User: The target is a coil-containing protein from an unclassified member of the Caudoviricetes, the tailed phages. What is its binding site like, and how does this 74-residue minibinder sit on it?

Target sequence: MKRYPATVVDYPKFYYAARRGGGSDIEWIRGQLSRLDRENRAIACEIYEDKYLNLFNQGRYLEAREAANRWLIEFASEYGISKKEMEEVKVSEKTRKRIFEMIERIKSMKPRAKTILELHRESMKGKGRI

Starting binder: SSEELEEEIEAAQAELIDNIFNLLYVNARSKKKKPPGAASPPPGQAPASKEELEKAEREFQASYDRYQRLLAQQ

Model: The structures and binding outcomes discussed here are all computer predictions, not measurements. The site combines a helical face, including target Thr95, Arg98, Ile99, Met102 and Arg105, a loop carrying Val89 and Val91, and a charged patch around Asp37, Arg38 and Arg41. The binder's first helix brings mostly hydrophobic side chains to the site, while its second lays aromatic and polar ones along the helical face. This binder is the first template, meaning the best design so far, on which each substitution is made and judged.

User: Binder Glu57, in the second helix, hydrogen-bonds to target Ser92 and Thr95 and rests against Thr95. What does E57Y do?

Model: It comes out far behind the template in the prediction, with no reliable placement on the target. A likely reason is that a bulky aromatic ring cannot reproduce the carboxylate's hydrogen bonds, including the one to the Ser92 backbone.

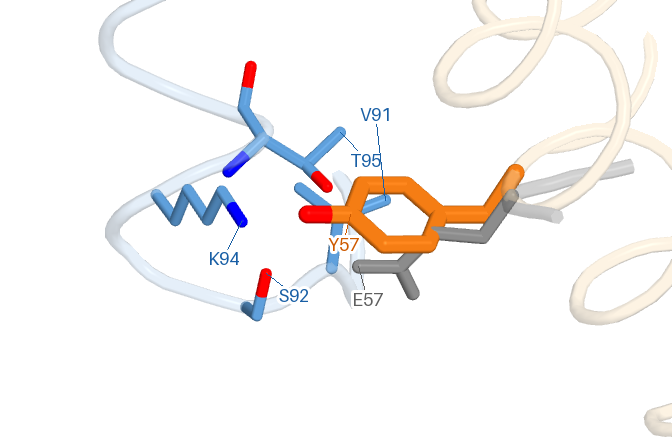
E57Y is laid onto the template's pose near target Val91, Ser92, Lys94 and Thr95, with the old side chain gray, the new one orange and target residues blue. Only one of the repeated predictions is pictured each time, with dashes for its possible hydrogen bonds; the text follows the consensus of the predictions, so the two can differ.

User: What about L23S+P35N? Binder Leu23, in the first helix, touches target Val91, and Pro35, in the binder's loop, has no steady contact.

Model: This design falls behind in the prediction, and its pose is uncertain. Serine may give up useful hydrophobic contact, or losing proline may loosen the loop, but the two effects cannot be separated here.

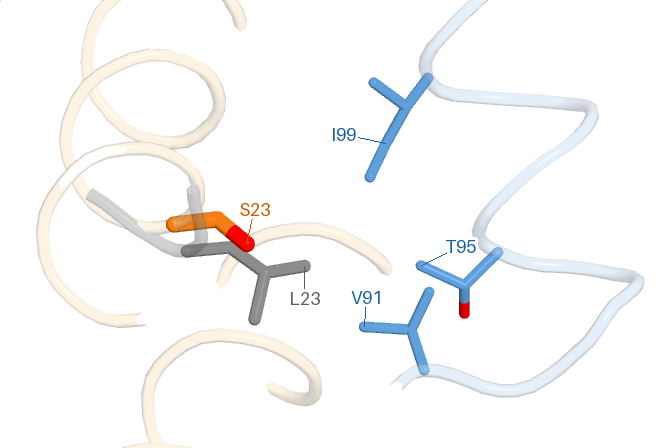
L23S is laid onto the template's pose beside target Val91, Thr95 and Ile99.

User: Tyr25, in the binder's first helix, lies against target Asp37. How does Y25R fare?

Model: The prediction puts it behind the template. Arginine could in principle pair with that aspartate, but no dependable pose emerges to show a salt bridge. A nearby opposite charge seems insufficient to make a long, flexible side chain fit here.

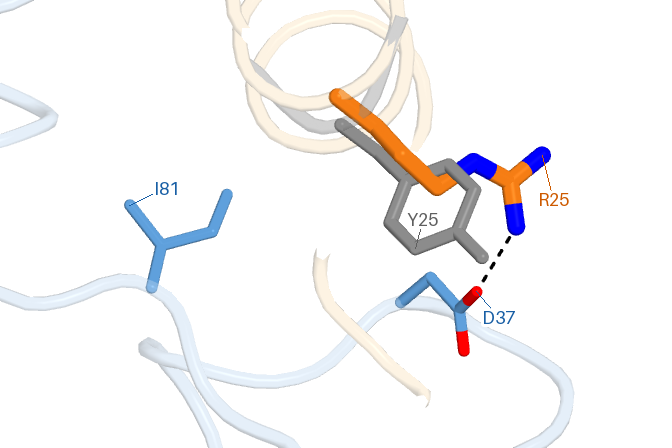
Y25R is shown with target Asp37 and Ile81.

User: And E57K, at the binder glutamate that bonds to target Ser92 and Thr95?

Model: It comes out far behind in the prediction, without a trustworthy pose. Lysine reverses the charge and its side chain cannot accept hydrogen bonds, so, like tyrosine, it probably disrupts the glutamate's polar contacts.

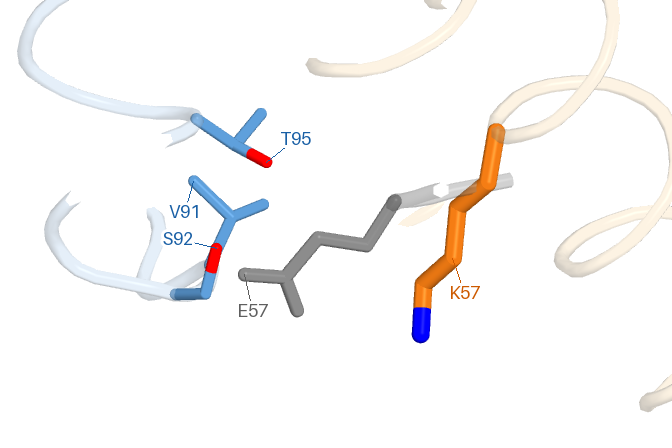
E57K is shown beside target Val91, Ser92 and Thr95.

User: Binder Tyr67, in the second helix, touches target Met102 and hydrogen-bonds to Arg105. What happens with Y67E?

Model: The design comes out about level, so the template stays. Glu67 forms a salt bridge with target Arg105, and binder Leu23 gains contact with target Ile99. These gains may offset the lost aromatic packing.

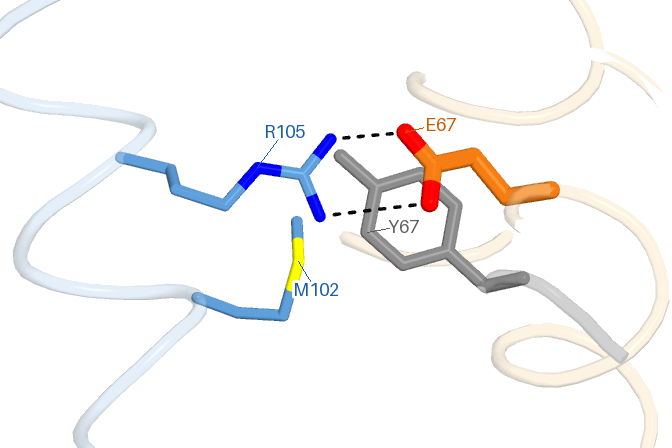
Y67E is shown with target Met102 and Arg105.

User: What does L23K do to the binder leucine resting on target Val91?

Model: It leaves the design behind in the prediction, with no settled placement. Lysine is long enough to replace leucine, but its charge is probably unwelcome beside a hydrophobic surface.

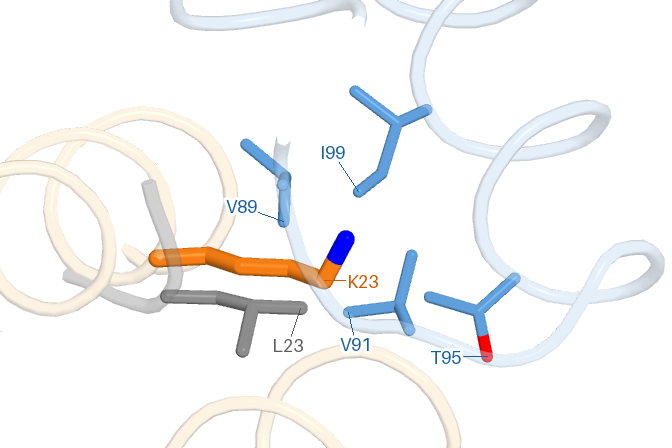
L23K is laid onto the template's pose near target Val89, Val91, Thr95 and Ile99.

User: How about E57L+D65E? Binder Glu57 bonds to target Ser92 and Thr95, and Asp65, on the same binder helix, pairs with target Arg98.

Model: The pair lands far behind in the prediction, and its contacts cannot be read reliably. Leucine's side chain makes no hydrogen bonds, and the other Glu57 substitutions suggest that this loss could explain the result. The separate effect of D65E is unknown.

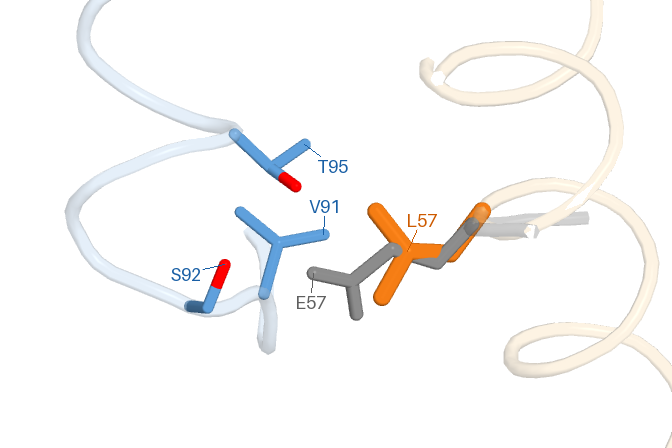
E57L is laid onto the template's pose beside target Val91, Ser92 and Thr95.

User: Lys32, in the binder's loop, forms a salt bridge with target Glu85. What comes of K32R?

Model: It comes out ahead in the prediction and becomes the template. Arg32 keeps the salt bridge, and its broader guanidinium group may offer better bonding geometry. Elsewhere, binder Asp18, Ala28 and Tyr67 gain packing against target Arg38, Ile81 and Arg105, respectively. Binder Leu23 and Leu24 lose touch with target Val91 and Val89, and binder Glu57 loses its bond to the target's Ser92 side chain, suggesting that the interface resettles.

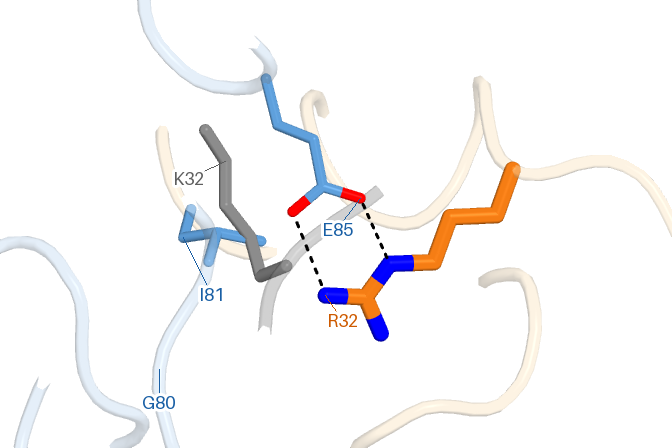
K32R is shown near target Gly80, Ile81 and Glu85, with the old binder laid onto the new pose.

User: Binder Pro43, also in the loop, has no lasting target contact. What about P43R?

Model: The prediction is essentially unchanged, and the substitution is not kept. Arg43 does form a salt bridge with target Glu39, but such a pair may add little if it is exposed to water on a mobile loop.

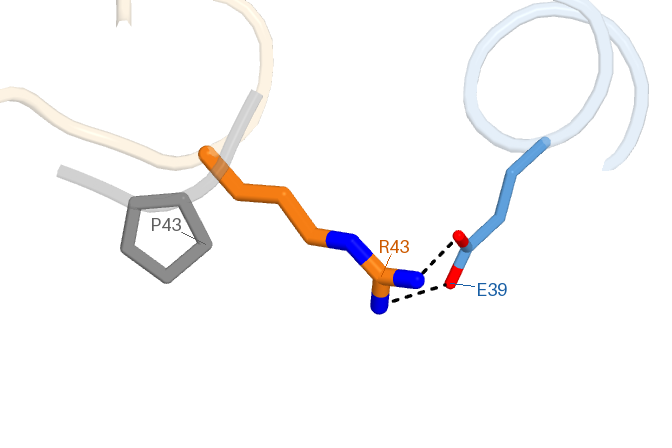
P43R is shown with target Glu39.

User: Glu6, early in the binder's first helix, also lacks a steady contact. How does E6K do?

Model: It comes out roughly level, leaving the template as it is. Lys6 finds no steady partner either, which may explain the tolerance for reversed charge. The salt bridge between binder Asp65 and target Arg98 disappears without evident cost.

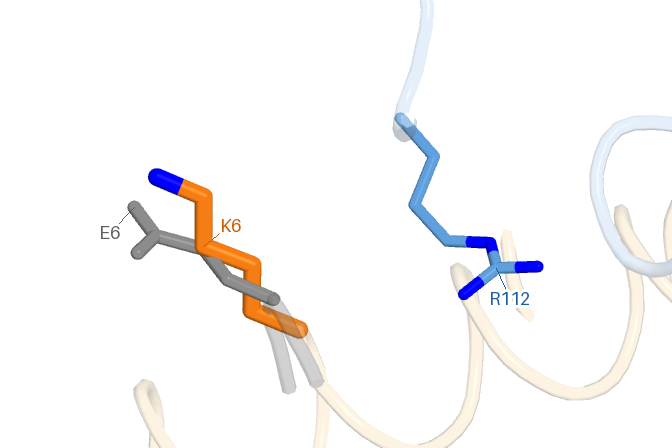
E6K is shown with target Arg112.

User: And G44F, at a binder loop glycine with no consistent target contact?

Model: This design moves ahead in the prediction, so G44F joins K32R in the template. Phe44 makes no consistent contact in this design either, so the contacts do not explain the gain. Replacing glycine might restrict the loop's shape.

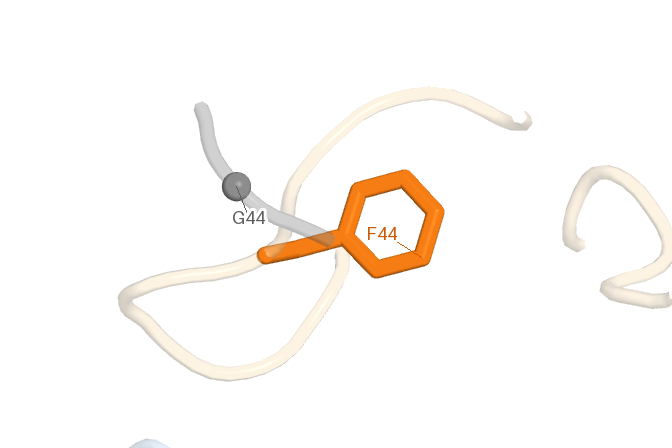
G44F is shown with the old binder laid onto the new pose and no target residue close enough to draw.

User: Binder Tyr25 now lies against target Arg35, Leu36, Asp37 and Ile81, while Leu71, in the binder's second helix, grazes target Arg105. What does Y25A+L71Y do?

Model: Together they come out ahead in the prediction, and both are carried forward. Ala25 still touches target Leu36 and Asp37, and Tyr71 only brushes Arg105. Binder Phe21 trades target Arg41 for Leu117 and His120. Binder Asn22 gains a hydrogen bond to the backbone of target Arg38, while binder Asp18 stops packing against that arginine. A smaller residue at position 25 may let the helix seat differently, but neither substitution can be credited alone.

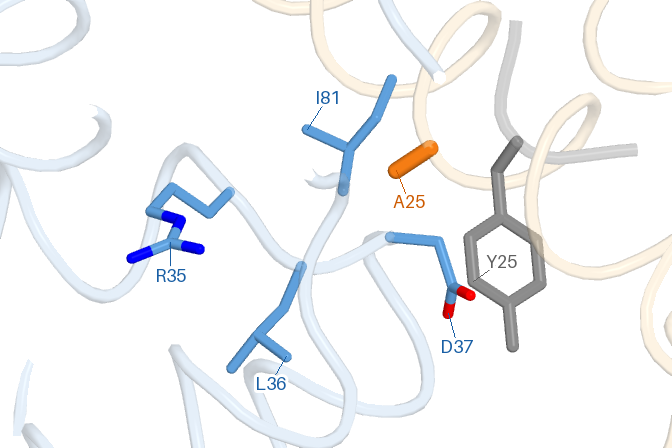
Y25A is shown with target Arg35, Leu36, Asp37 and Ile81.

User: Asn27, in the binder's first helix, touches target Val89 and hydrogen-bonds to the Lys90 backbone. What about N27H?

Model: The prediction places it ahead, making it the new template. His27 gives up the backbone bond but contacts both target Val89 and Val91, so its ring probably covers this hydrophobic loop better. Binder Pro43 also meets target Glu39, and binder Gln68 hydrogen-bonds to target Glu101.

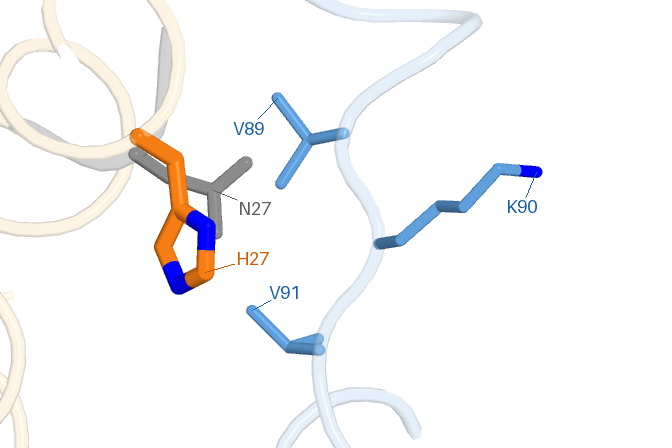
N27H is shown with target Val89, Lys90 and Val91.

User: Binder Ile20, in the first helix, sits against target Ile99. How does I20N fare?

Model: It drops far behind in the prediction, and no convincing pose remains. Asparagine probably puts a polar amide into a hydrophobic part of the interface, where it would lack hydrogen-bond partners.

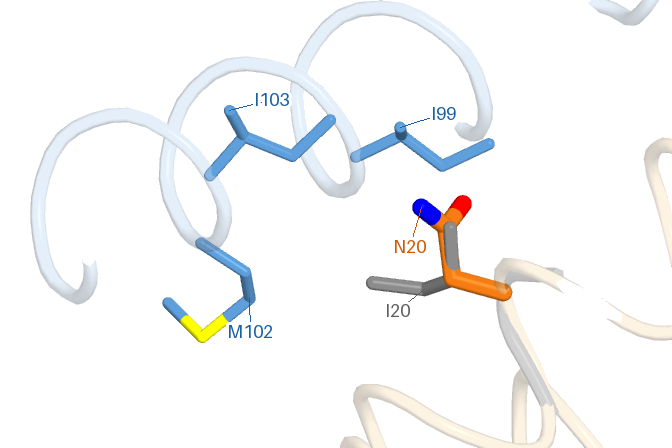
I20N is laid onto the template's pose near target Ile99, Met102 and Ile103.

User: Ile17, on the same binder helix, contacts target Ile106 and Ile116. What happens with I17V?

Model: The two designs come out about even, and the template keeps isoleucine. Val17 retains target Ile116 but loses Ile106. Keeping a branched hydrophobic side chain appears to be enough.

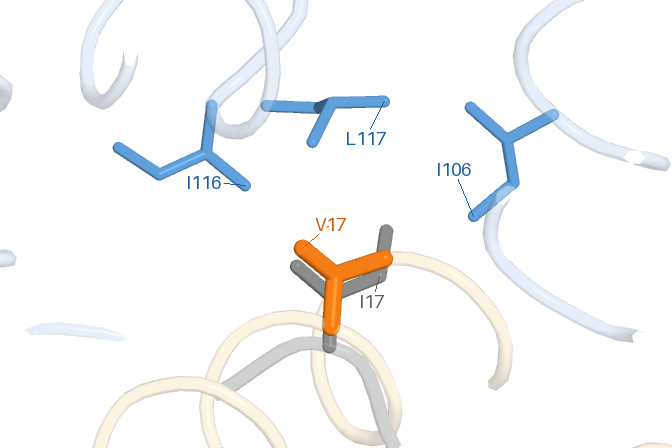
I17V is shown with target Ile106, Ile116 and Leu117.

User: Binder Leu23 now only skims target Thr95 and Ile99. What does L23T do?

Model: It comes out behind in the prediction. Thr23 makes glancing contact with target Val91, and binder Leu24 gains contact with target Met86. Such light contacts explain little, but the serine, lysine and threonine designs all fit a preference for leucine's nonpolar bulk.

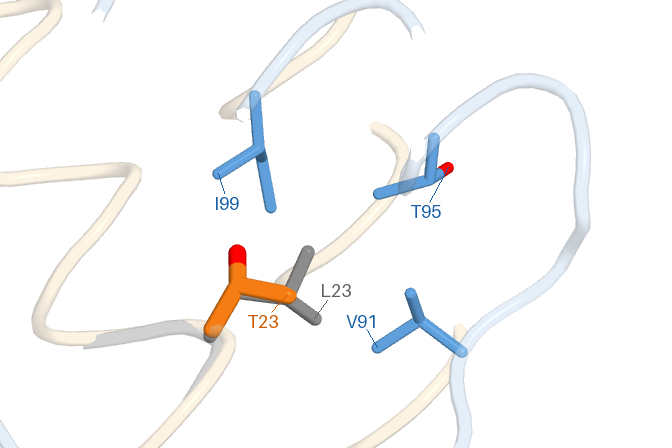
L23T is shown with target Val91, Thr95 and Ile99.

User: Which design is best overall?

Model: The one carrying Y25A+N27H+K32R+G44F+L71Y, which comes out far ahead of the start in the prediction and has a confidently modelled interface. In this complex, binder Phe44 does reach the target, lying against Asn40, Phe75 and Tyr79, and binder Tyr71 rests on target Arg105.

Final binder: SSEELEEEIEAAQAELIDNIFNLLAVHARSKRKKPPGAASPPPFQAPASKEELEKAEREFQASYDRYQRLYAQQ

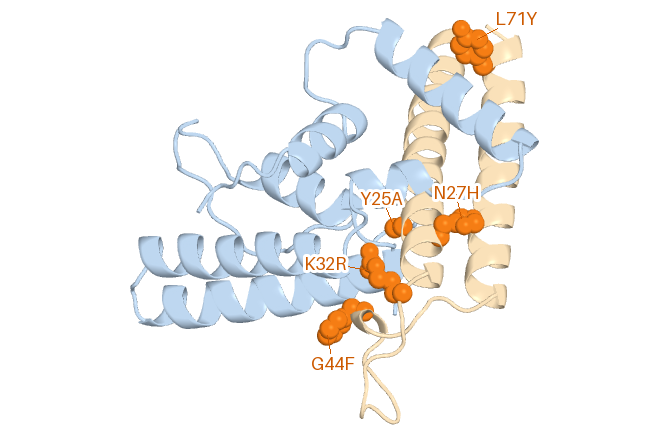
The whole final complex is shown with the target pale blue, the binder pale orange and the side chains that differ from the start as orange spheres.

User: What does this target want from a binder?

Model: The predictions favor a hydrophobic face on the binder's first helix: isoleucine at 20 against target Ile99, leucine at 23, and isoleucine or valine at 17. They also favor histidine at 27 over target Val89 and Val91 and, in the binder's loop, arginine at 32 beside target Glu85 and phenylalanine at 44. Alanine at 25 and tyrosine at 71 are supported only as a pair.

On the second helix, they strongly favor keeping binder Glu57 bonded to target Thr95, while position 67 accepts tyrosine or glutamate. Binder Phe60 and Tyr64 cover the target's helical face, binder Phe21 meets target Ile116, Leu117 and His120, and binder Asp18 pairs with target Arg38 and Arg41, although no substitution tests these positions.

The predictions argue against a polar residue such as asparagine at binder position 20, polar or charged ones at 23, arginine at 25, and losing the carboxylate at 57. Adding a salt bridge at 43 or 67 brings no clear gain in predicted binding.